Designing a minibinder against an ABM domain-containing protein

The target is an ABM domain-containing protein, and the sequence used here may be a single domain of it.

Target sequence: MYARITHVKMTDVKAAVERINENKHLMTEMTGWISSRIVQVSDDEAMGIGFFQTKEDYEASEEQFGKIMGVMKDFMAGPPDVKSGNVLFHHEA

The site consists mainly of one helix and the loop that follows it. A helical minibinder of 64 residues lies against both.

Starting binder sequence: VRTFKEALEEMSEEELIELLEWFFMFFLMLLERGDEEDVEEAEEILEAIQAIVEELERRRRRRQ

In silico complex, binder last:
Amino acid sequence: MYARITHVKMTDVKAAVERINENKHLMTEMTGWISSRIVQVSDDEAMGIGFFQTKEDYEASEEQFGKIMGVMKDFMAGPPDVKSGNVLFHHEA
Amino acid sequence: VRTFKEALEEMSEEELIELLEWFFMFFLMLLERGDEEDVEEAEEILEAIQAIVEELERRRRRRQ
């Protein structure tokens, strides 16, 4: 399992998330996409966490990630900070 | 709540250049796919690119 972590400053975090909810198909179309979460970490900061079956699936998703960020372009208040890596611990209650 | 243009005015030059690089990469990704829907999104990305360039240009004029 592989994850993408995106930290971004936004002009309106809740409105940006509403825009993403209107465009959920952009995530469900990605091969190997498992789930995503978006966390508001301050008034003007969000962290998105996306999970993929494999690193290769994550790498193939990069074009679609551009579309997702494009949907949110008007809400950006700074460049995104993107990190990725292997998921080393996964346990569900 | 601030607008995108107001946010650009608050960014450093380094942040503006980095954001411009991100939007240019998104633009190229959309053109590579070539779908009709992607062309419309690419046009919207160009508007964001133009806004960033306009802010950088505005700052350069103020320095002259």

On the target, the helical stretch from E62 to D74 mixes charged residues such as E63, K67 and K73 with M69 and two glycines, G66 and G70. The loop runs through M76, A77, G78, P79 and P80 toward V82 in a strand. The binder's first helix starts out beside this loop, its second spans loop and helix, and its third meets the target helix.

All structures and effects described here are computed predictions, not measurements. Each candidate is made from, and compared with, the best design so far, called the baseline.

1. The takeaway for E44L is that predicted binding deteriorates. In the baseline, E44 of the binder's third helix rests against target K73. Leucine removes a negative charge beside that lysine, which may be the cost, but the candidate cannot be placed reliably on the target, so there are no new contacts to inspect. The starting design remains the baseline.

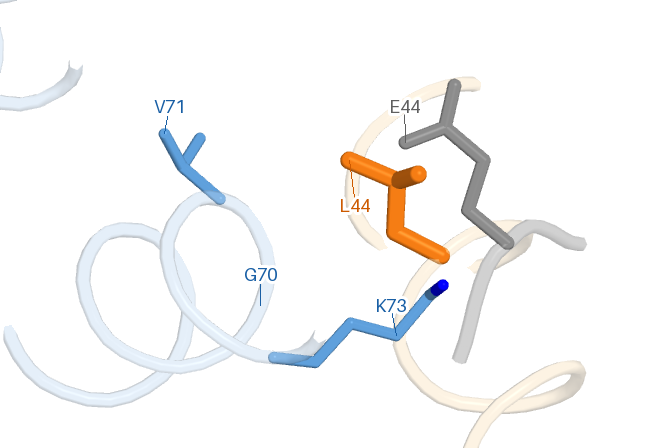
E44L beside target G70, V71 and K73, with the old side chain in gray, the new one in orange and target residues in blue. Here and below, any dashes link polar atoms that lie close in one sampled model; the text goes by what most predictions agree on, which may be fewer bonds.

2. With F23E, the modelled interaction is about as strong as before. F23, in the binder's second helix, touches target K73 and M76, whereas glutamate finds no lasting partner. The binder shifts and loses contacts near its N-terminus, while its W22 reaches target M69 and its F26 reaches target G70 and K73. These gains may offset the losses. The substitution is not kept.

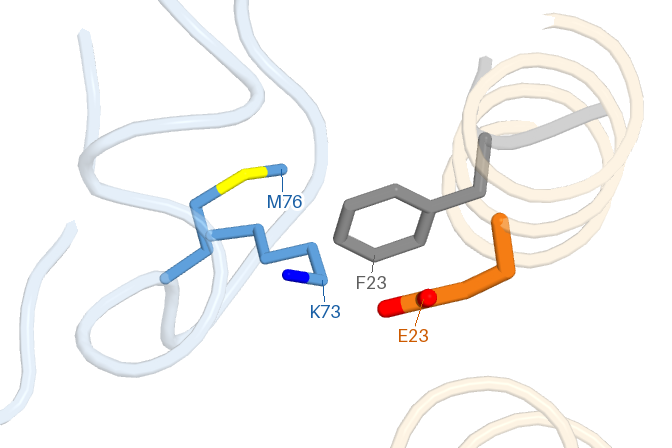
F23E with target K73 and M76.

3. The predicted effect of A7G on binding is negative. A7, in the binder's first helix, sits against target A77, and with glycine there the binder has no dependable docked position. Glycine removes the contacting methyl group and tends to loosen helices, and either could be responsible. Alanine stays.

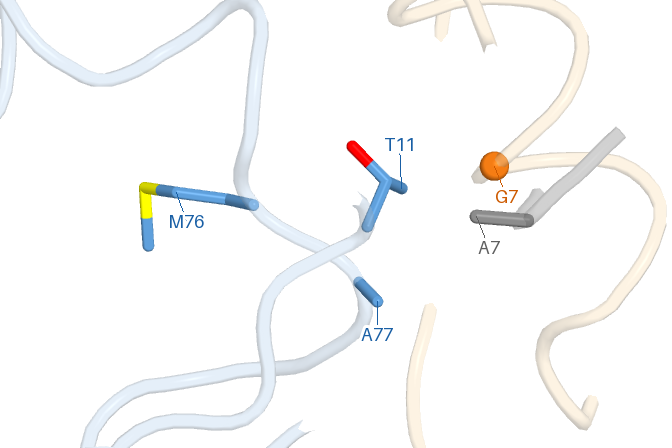
A7G near target T11, M76 and A77.

4. A7P, E44D and I45V together are predicted to be strongly affinity-reducing. The original residues touch target A77, K73 and G70, respectively, and the candidate yields no trustworthy arrangement of the complex. Proline may disrupt the first helix, and the two shorter side chains in the third may fall short of their partners, but the blame cannot be divided. None is retained.

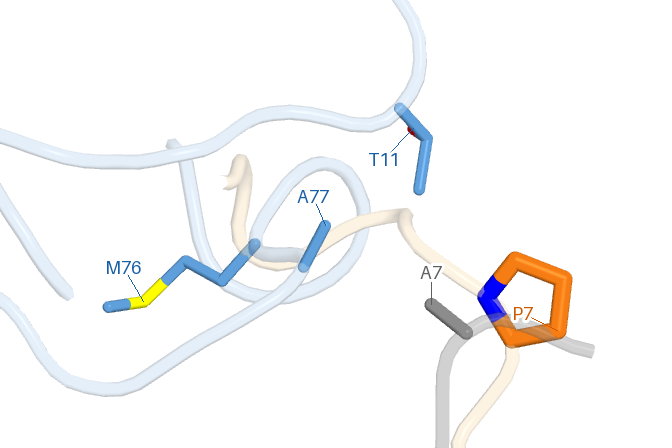
A7P near target T11, M76 and A77, with the variant laid onto the earlier design's pose.

5. Introducing L30F greatly increases the binder's predicted affinity. Leucine at this second-helix position touches target K67, and phenylalanine reaches G70 as well. Glycine leaves a helix surface exposed, so a broad ring plausibly covers this patch better. Elsewhere, binder W22 and F26 gain contacts and R2 forms a backbone hydrogen bond with target T11, while L19, R33 and E44 each lose an interaction. This candidate becomes the baseline.

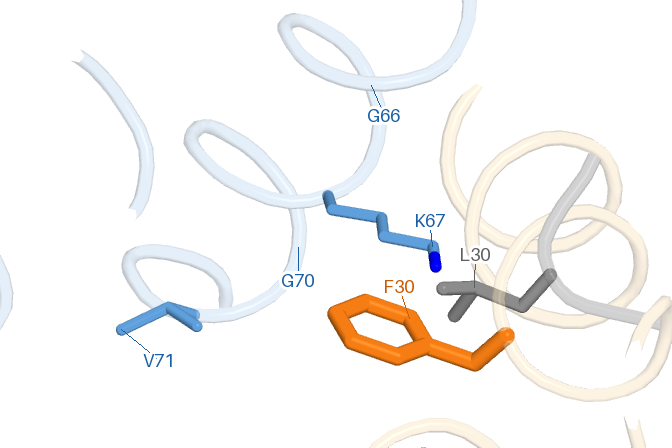
L30F with target G66, K67, G70 and V71.

6. For W22F, L28R and E41Y, the takeaway is that predicted binding improves. In the second helix, F22 keeps tryptophan's contacts with target M69 and P80 and trades V82 for F65, while position 28 has no stable target contact before or after. In the third helix, Y41 gives up a salt bridge to target K73, keeps V71 and adds L26 and K67. Better nonpolar packing at 22 and 41 is a reasonable inference, though no substitution is tested alone. All three enter the baseline.

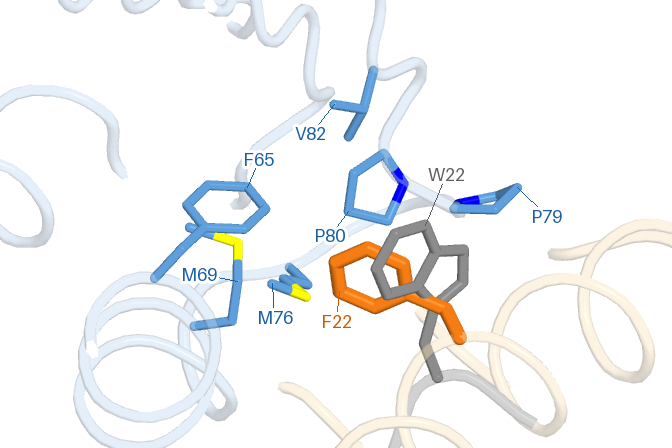
W22F among target F65, M69, M76, P79, P80 and V82.

7. With E37D, the computed strength of the interaction is essentially undisturbed. E37, in the binder's third helix, forms a salt bridge with target K67, and the shorter aspartate does not hold on to it. The bridge seems dispensable, perhaps because binder D38 also pairs with that lysine. The baseline keeps E37.

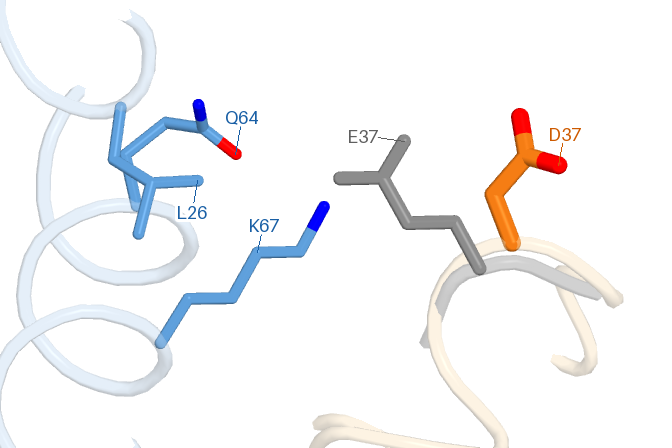
E37D with target L26, Q64 and K67.

8. The effect of R2Y on predicted binding is neutral. In the binder's N-terminal loop, arginine leans on target T11. Tyrosine keeps that contact, adds a backbone hydrogen bond to T11 and touches target A77. Extra contacts evidently need not make a better design, and R2 remains.

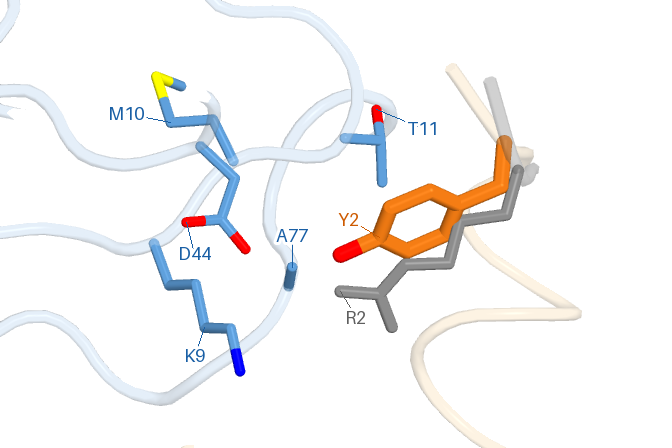
R2Y near target K9, M10, T11, D44 and A77.

9. E37Y is modelled as affinity-reducing. Tyrosine loses the salt bridge to target K67 and finds no steady replacement, but aspartate loses it too without penalty, so the bridge alone is a poor explanation. Here binder I45 also leaves target G70, while binder F23 gains target M69. The bulky ring may therefore unsettle how the third helix sits. It is discarded.

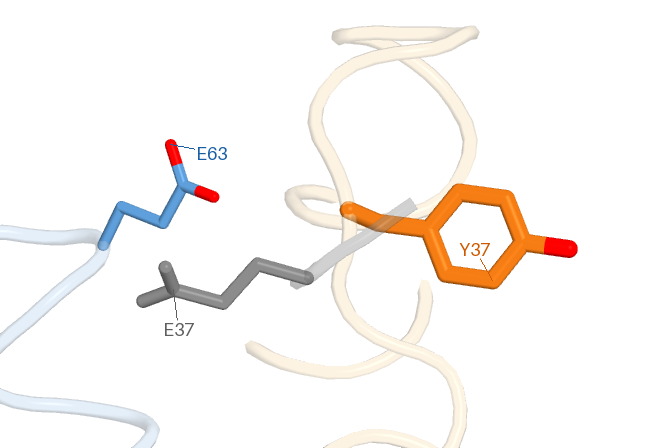
E37Y and target E63, with the old binder laid onto the new pose.

10. Introducing E18D, F30Y and D38K decreases predicted affinity. In the second helix, D18 still touches target P79, and Y30 retains the ring's packing while hydrogen bonding to the backbone of target E63 and K67. In the third, K38 swaps a salt bridge with target K67 for one with E63, relieving a like-charge pairing. These contacts look favorable and do not explain the result, although binder I45 again loses target G70. The baseline stands.

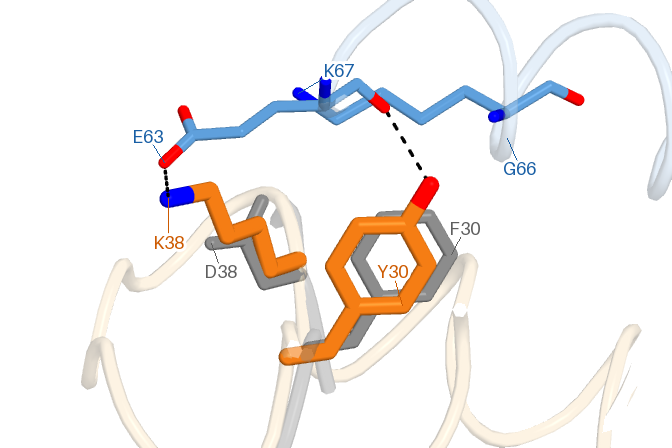
F30Y and D38K with target E63, G66 and K67.

11. The takeaway for E18L is that predicted binding holds steady. Glutamate and leucine at this second-helix position both lie against target P79. That suggests the carbon portion of glutamate already supplies what the contact needs. Leucine is not carried forward.

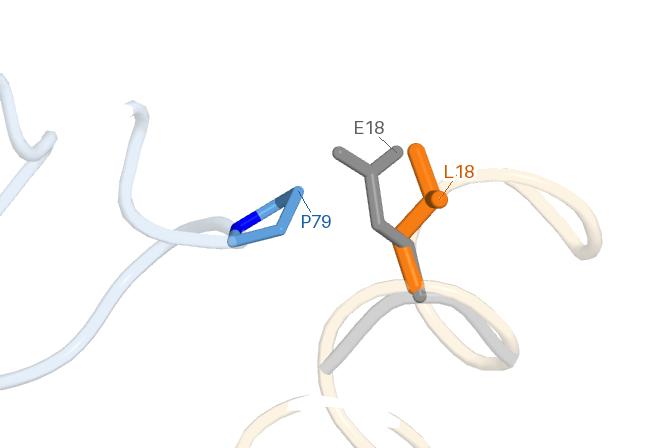
E18L beside target P79.

12. Due to M29F, the modelled interaction is undermined. Methionine in the binder's second helix spans target E62 and E63. Phenylalanine touches only E63, and binder R33 stops packing against that same residue. A flexible chain may follow this charged edge better than a rigid ring, even though a ring suits neighboring position 30. M29 is retained.

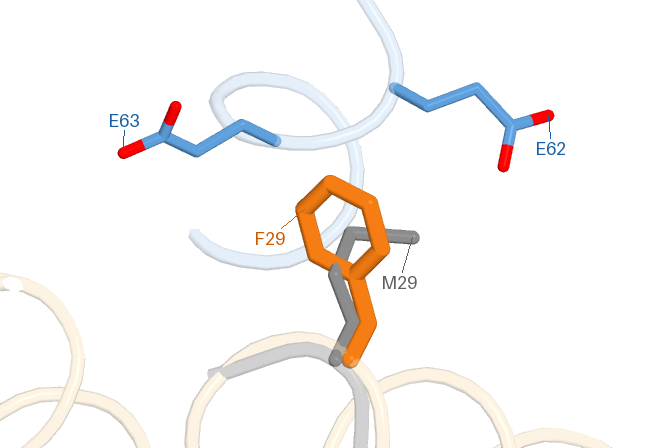
M29F with target E62 and E63.

13. The combined effect of F22Y, F23Y and A48V on predicted binding is strongly negative. Binder Y22 loses target F65, Y23 exchanges target K73 for packing and a backbone hydrogen bond with M69, and V48 in the third helix touches target K73 as alanine does. Despite some gains elsewhere, binder Y41 loses target L26 and V71, and binder E44 loses its salt bridge. The added hydroxyls may fit poorly in nonpolar surroundings, or valine may crowd the third helix, but the causes cannot be separated. All three are dropped.

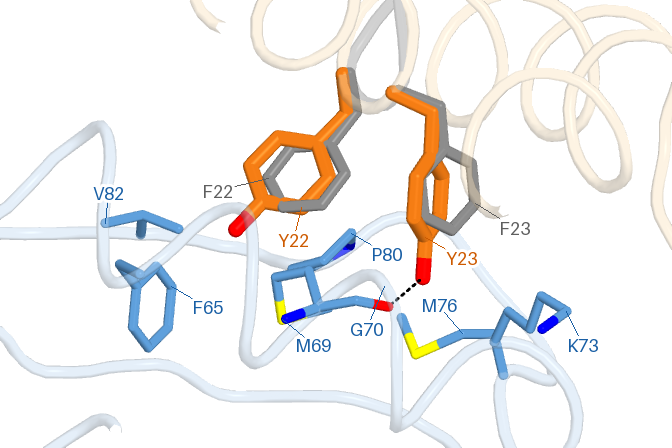
F22Y and F23Y among target F65, M69, G70, K73, M76, P80 and V82.

14. E15D is predicted to be affinity-neutral. This residue, early in the binder's second helix, touches target P79 in either form. Charge and contact both survive the shortening, which probably explains the indifference. The baseline keeps glutamate.

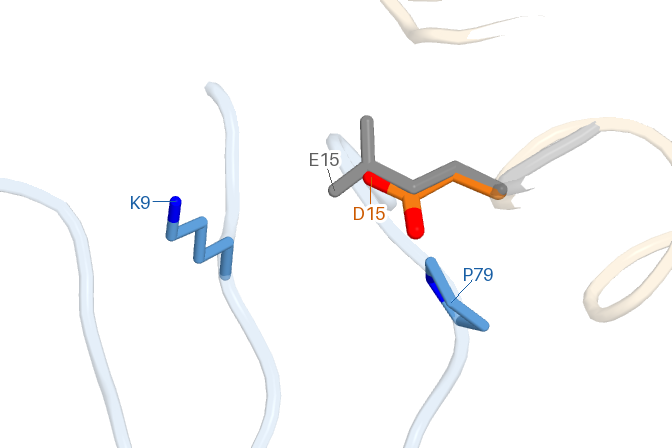
E15D near target K9 and P79.

15. Introducing E44L into the present baseline increases its predicted affinity. Glutamate touches target G70 and K73 and forms a salt bridge with the latter. Leucine gives up the bridge, keeps both packing contacts and adds target V71. The same substitution hurts in candidate 1, before F22, R28, F30 and Y41 are present. Those changes may seat the third helix so that leucine can use the nonpolar patch, a reminder that a substitution's value depends on its background. This candidate becomes the baseline.

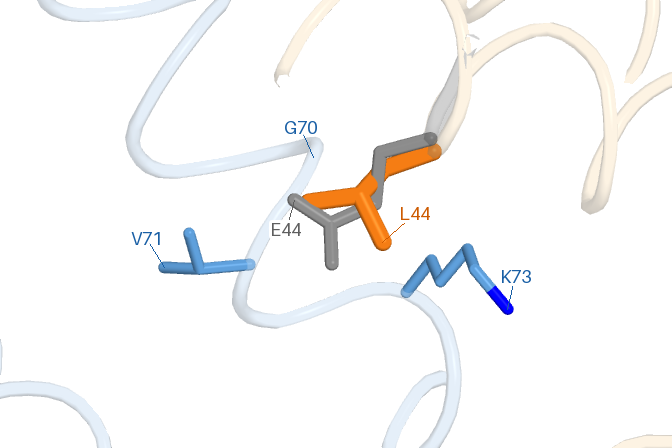
E44L with target G70, V71 and K73.

16. For L19F, the takeaway is that predicted binding deteriorates. Leucine in the second helix touches target P79, while phenylalanine spreads across M76, G78, P79 and P80. However, binder F23 loses target M76 and binder V1 loses target D12. The larger ring may win its contacts by displacing others. Leucine stays.

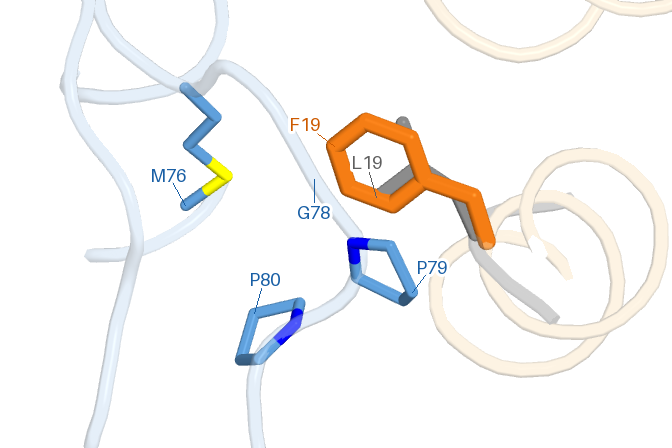
L19F against target M76, G78, P79 and P80.

17. With Q50E, the predicted interaction is undisturbed. Neither glutamine nor glutamate at this third-helix position makes a consistent target contact, so the new charge presumably lies too far away to matter. The substitution is not adopted.

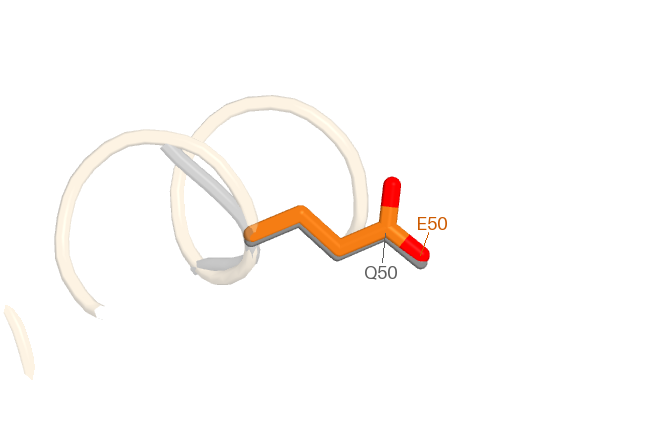
Q50E, with no target residue close enough to be drawn.

The best design overall is candidate 15, which carries W22F, L28R, L30F, E41Y and E44L. It is predicted to bind far better than the starting design, and its interface is modelled with confidence.

Final binder sequence: VRTFKEALEEMSEEELIELLEFFFMFFRMFLERGDEEDVEYAELILEAIQAIVEELERRRRRRQ

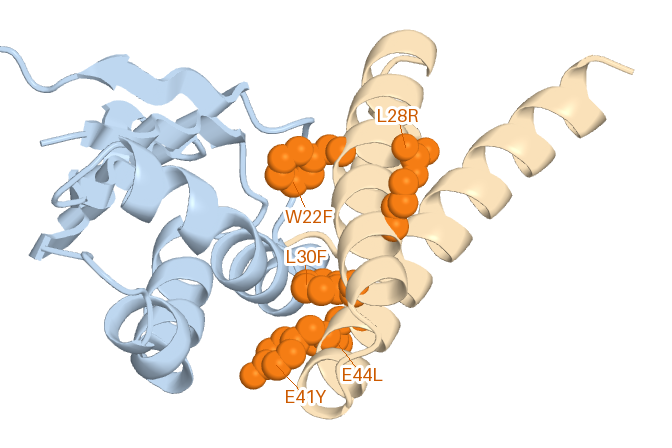
The whole final complex, with the target in pale blue, the binder in pale orange and side chains that differ from the start as orange spheres.

The predictions favor a binder that covers the target helix with aromatic and other nonpolar side chains. The clearest case is phenylalanine at binder position 30, which ends up against target E63, G66 and K67. Binder F26 covers target F65, G66 and M69, and binder F22 links target M69 to P80. From the third helix, Y41 meets target L26, K67 and V71, although support for F22 and Y41 comes only from a combined change. With these in place, leucine is favored at 44, over target G70, V71 and K73, and the contact between binder I45 and target G70 appears worth preserving.

Along the target loop, the predictions favor alanine at binder position 7 and leucine at 19, and at the acidic edge they favor flexible methionine at 29. Binder R33, D38 and E47 supply opposite charges for target E63, K67 and K73, while positions 2, 15, 18 and 50 tolerate the single substitutions tried. The predictions argue against glycine at 7, and probably proline too, and against aromatic rings at 19, 29 and 37. They also counsel caution with tyrosine at 22, 23 and 30, since the combinations containing it fare worse despite forming new hydrogen bonds.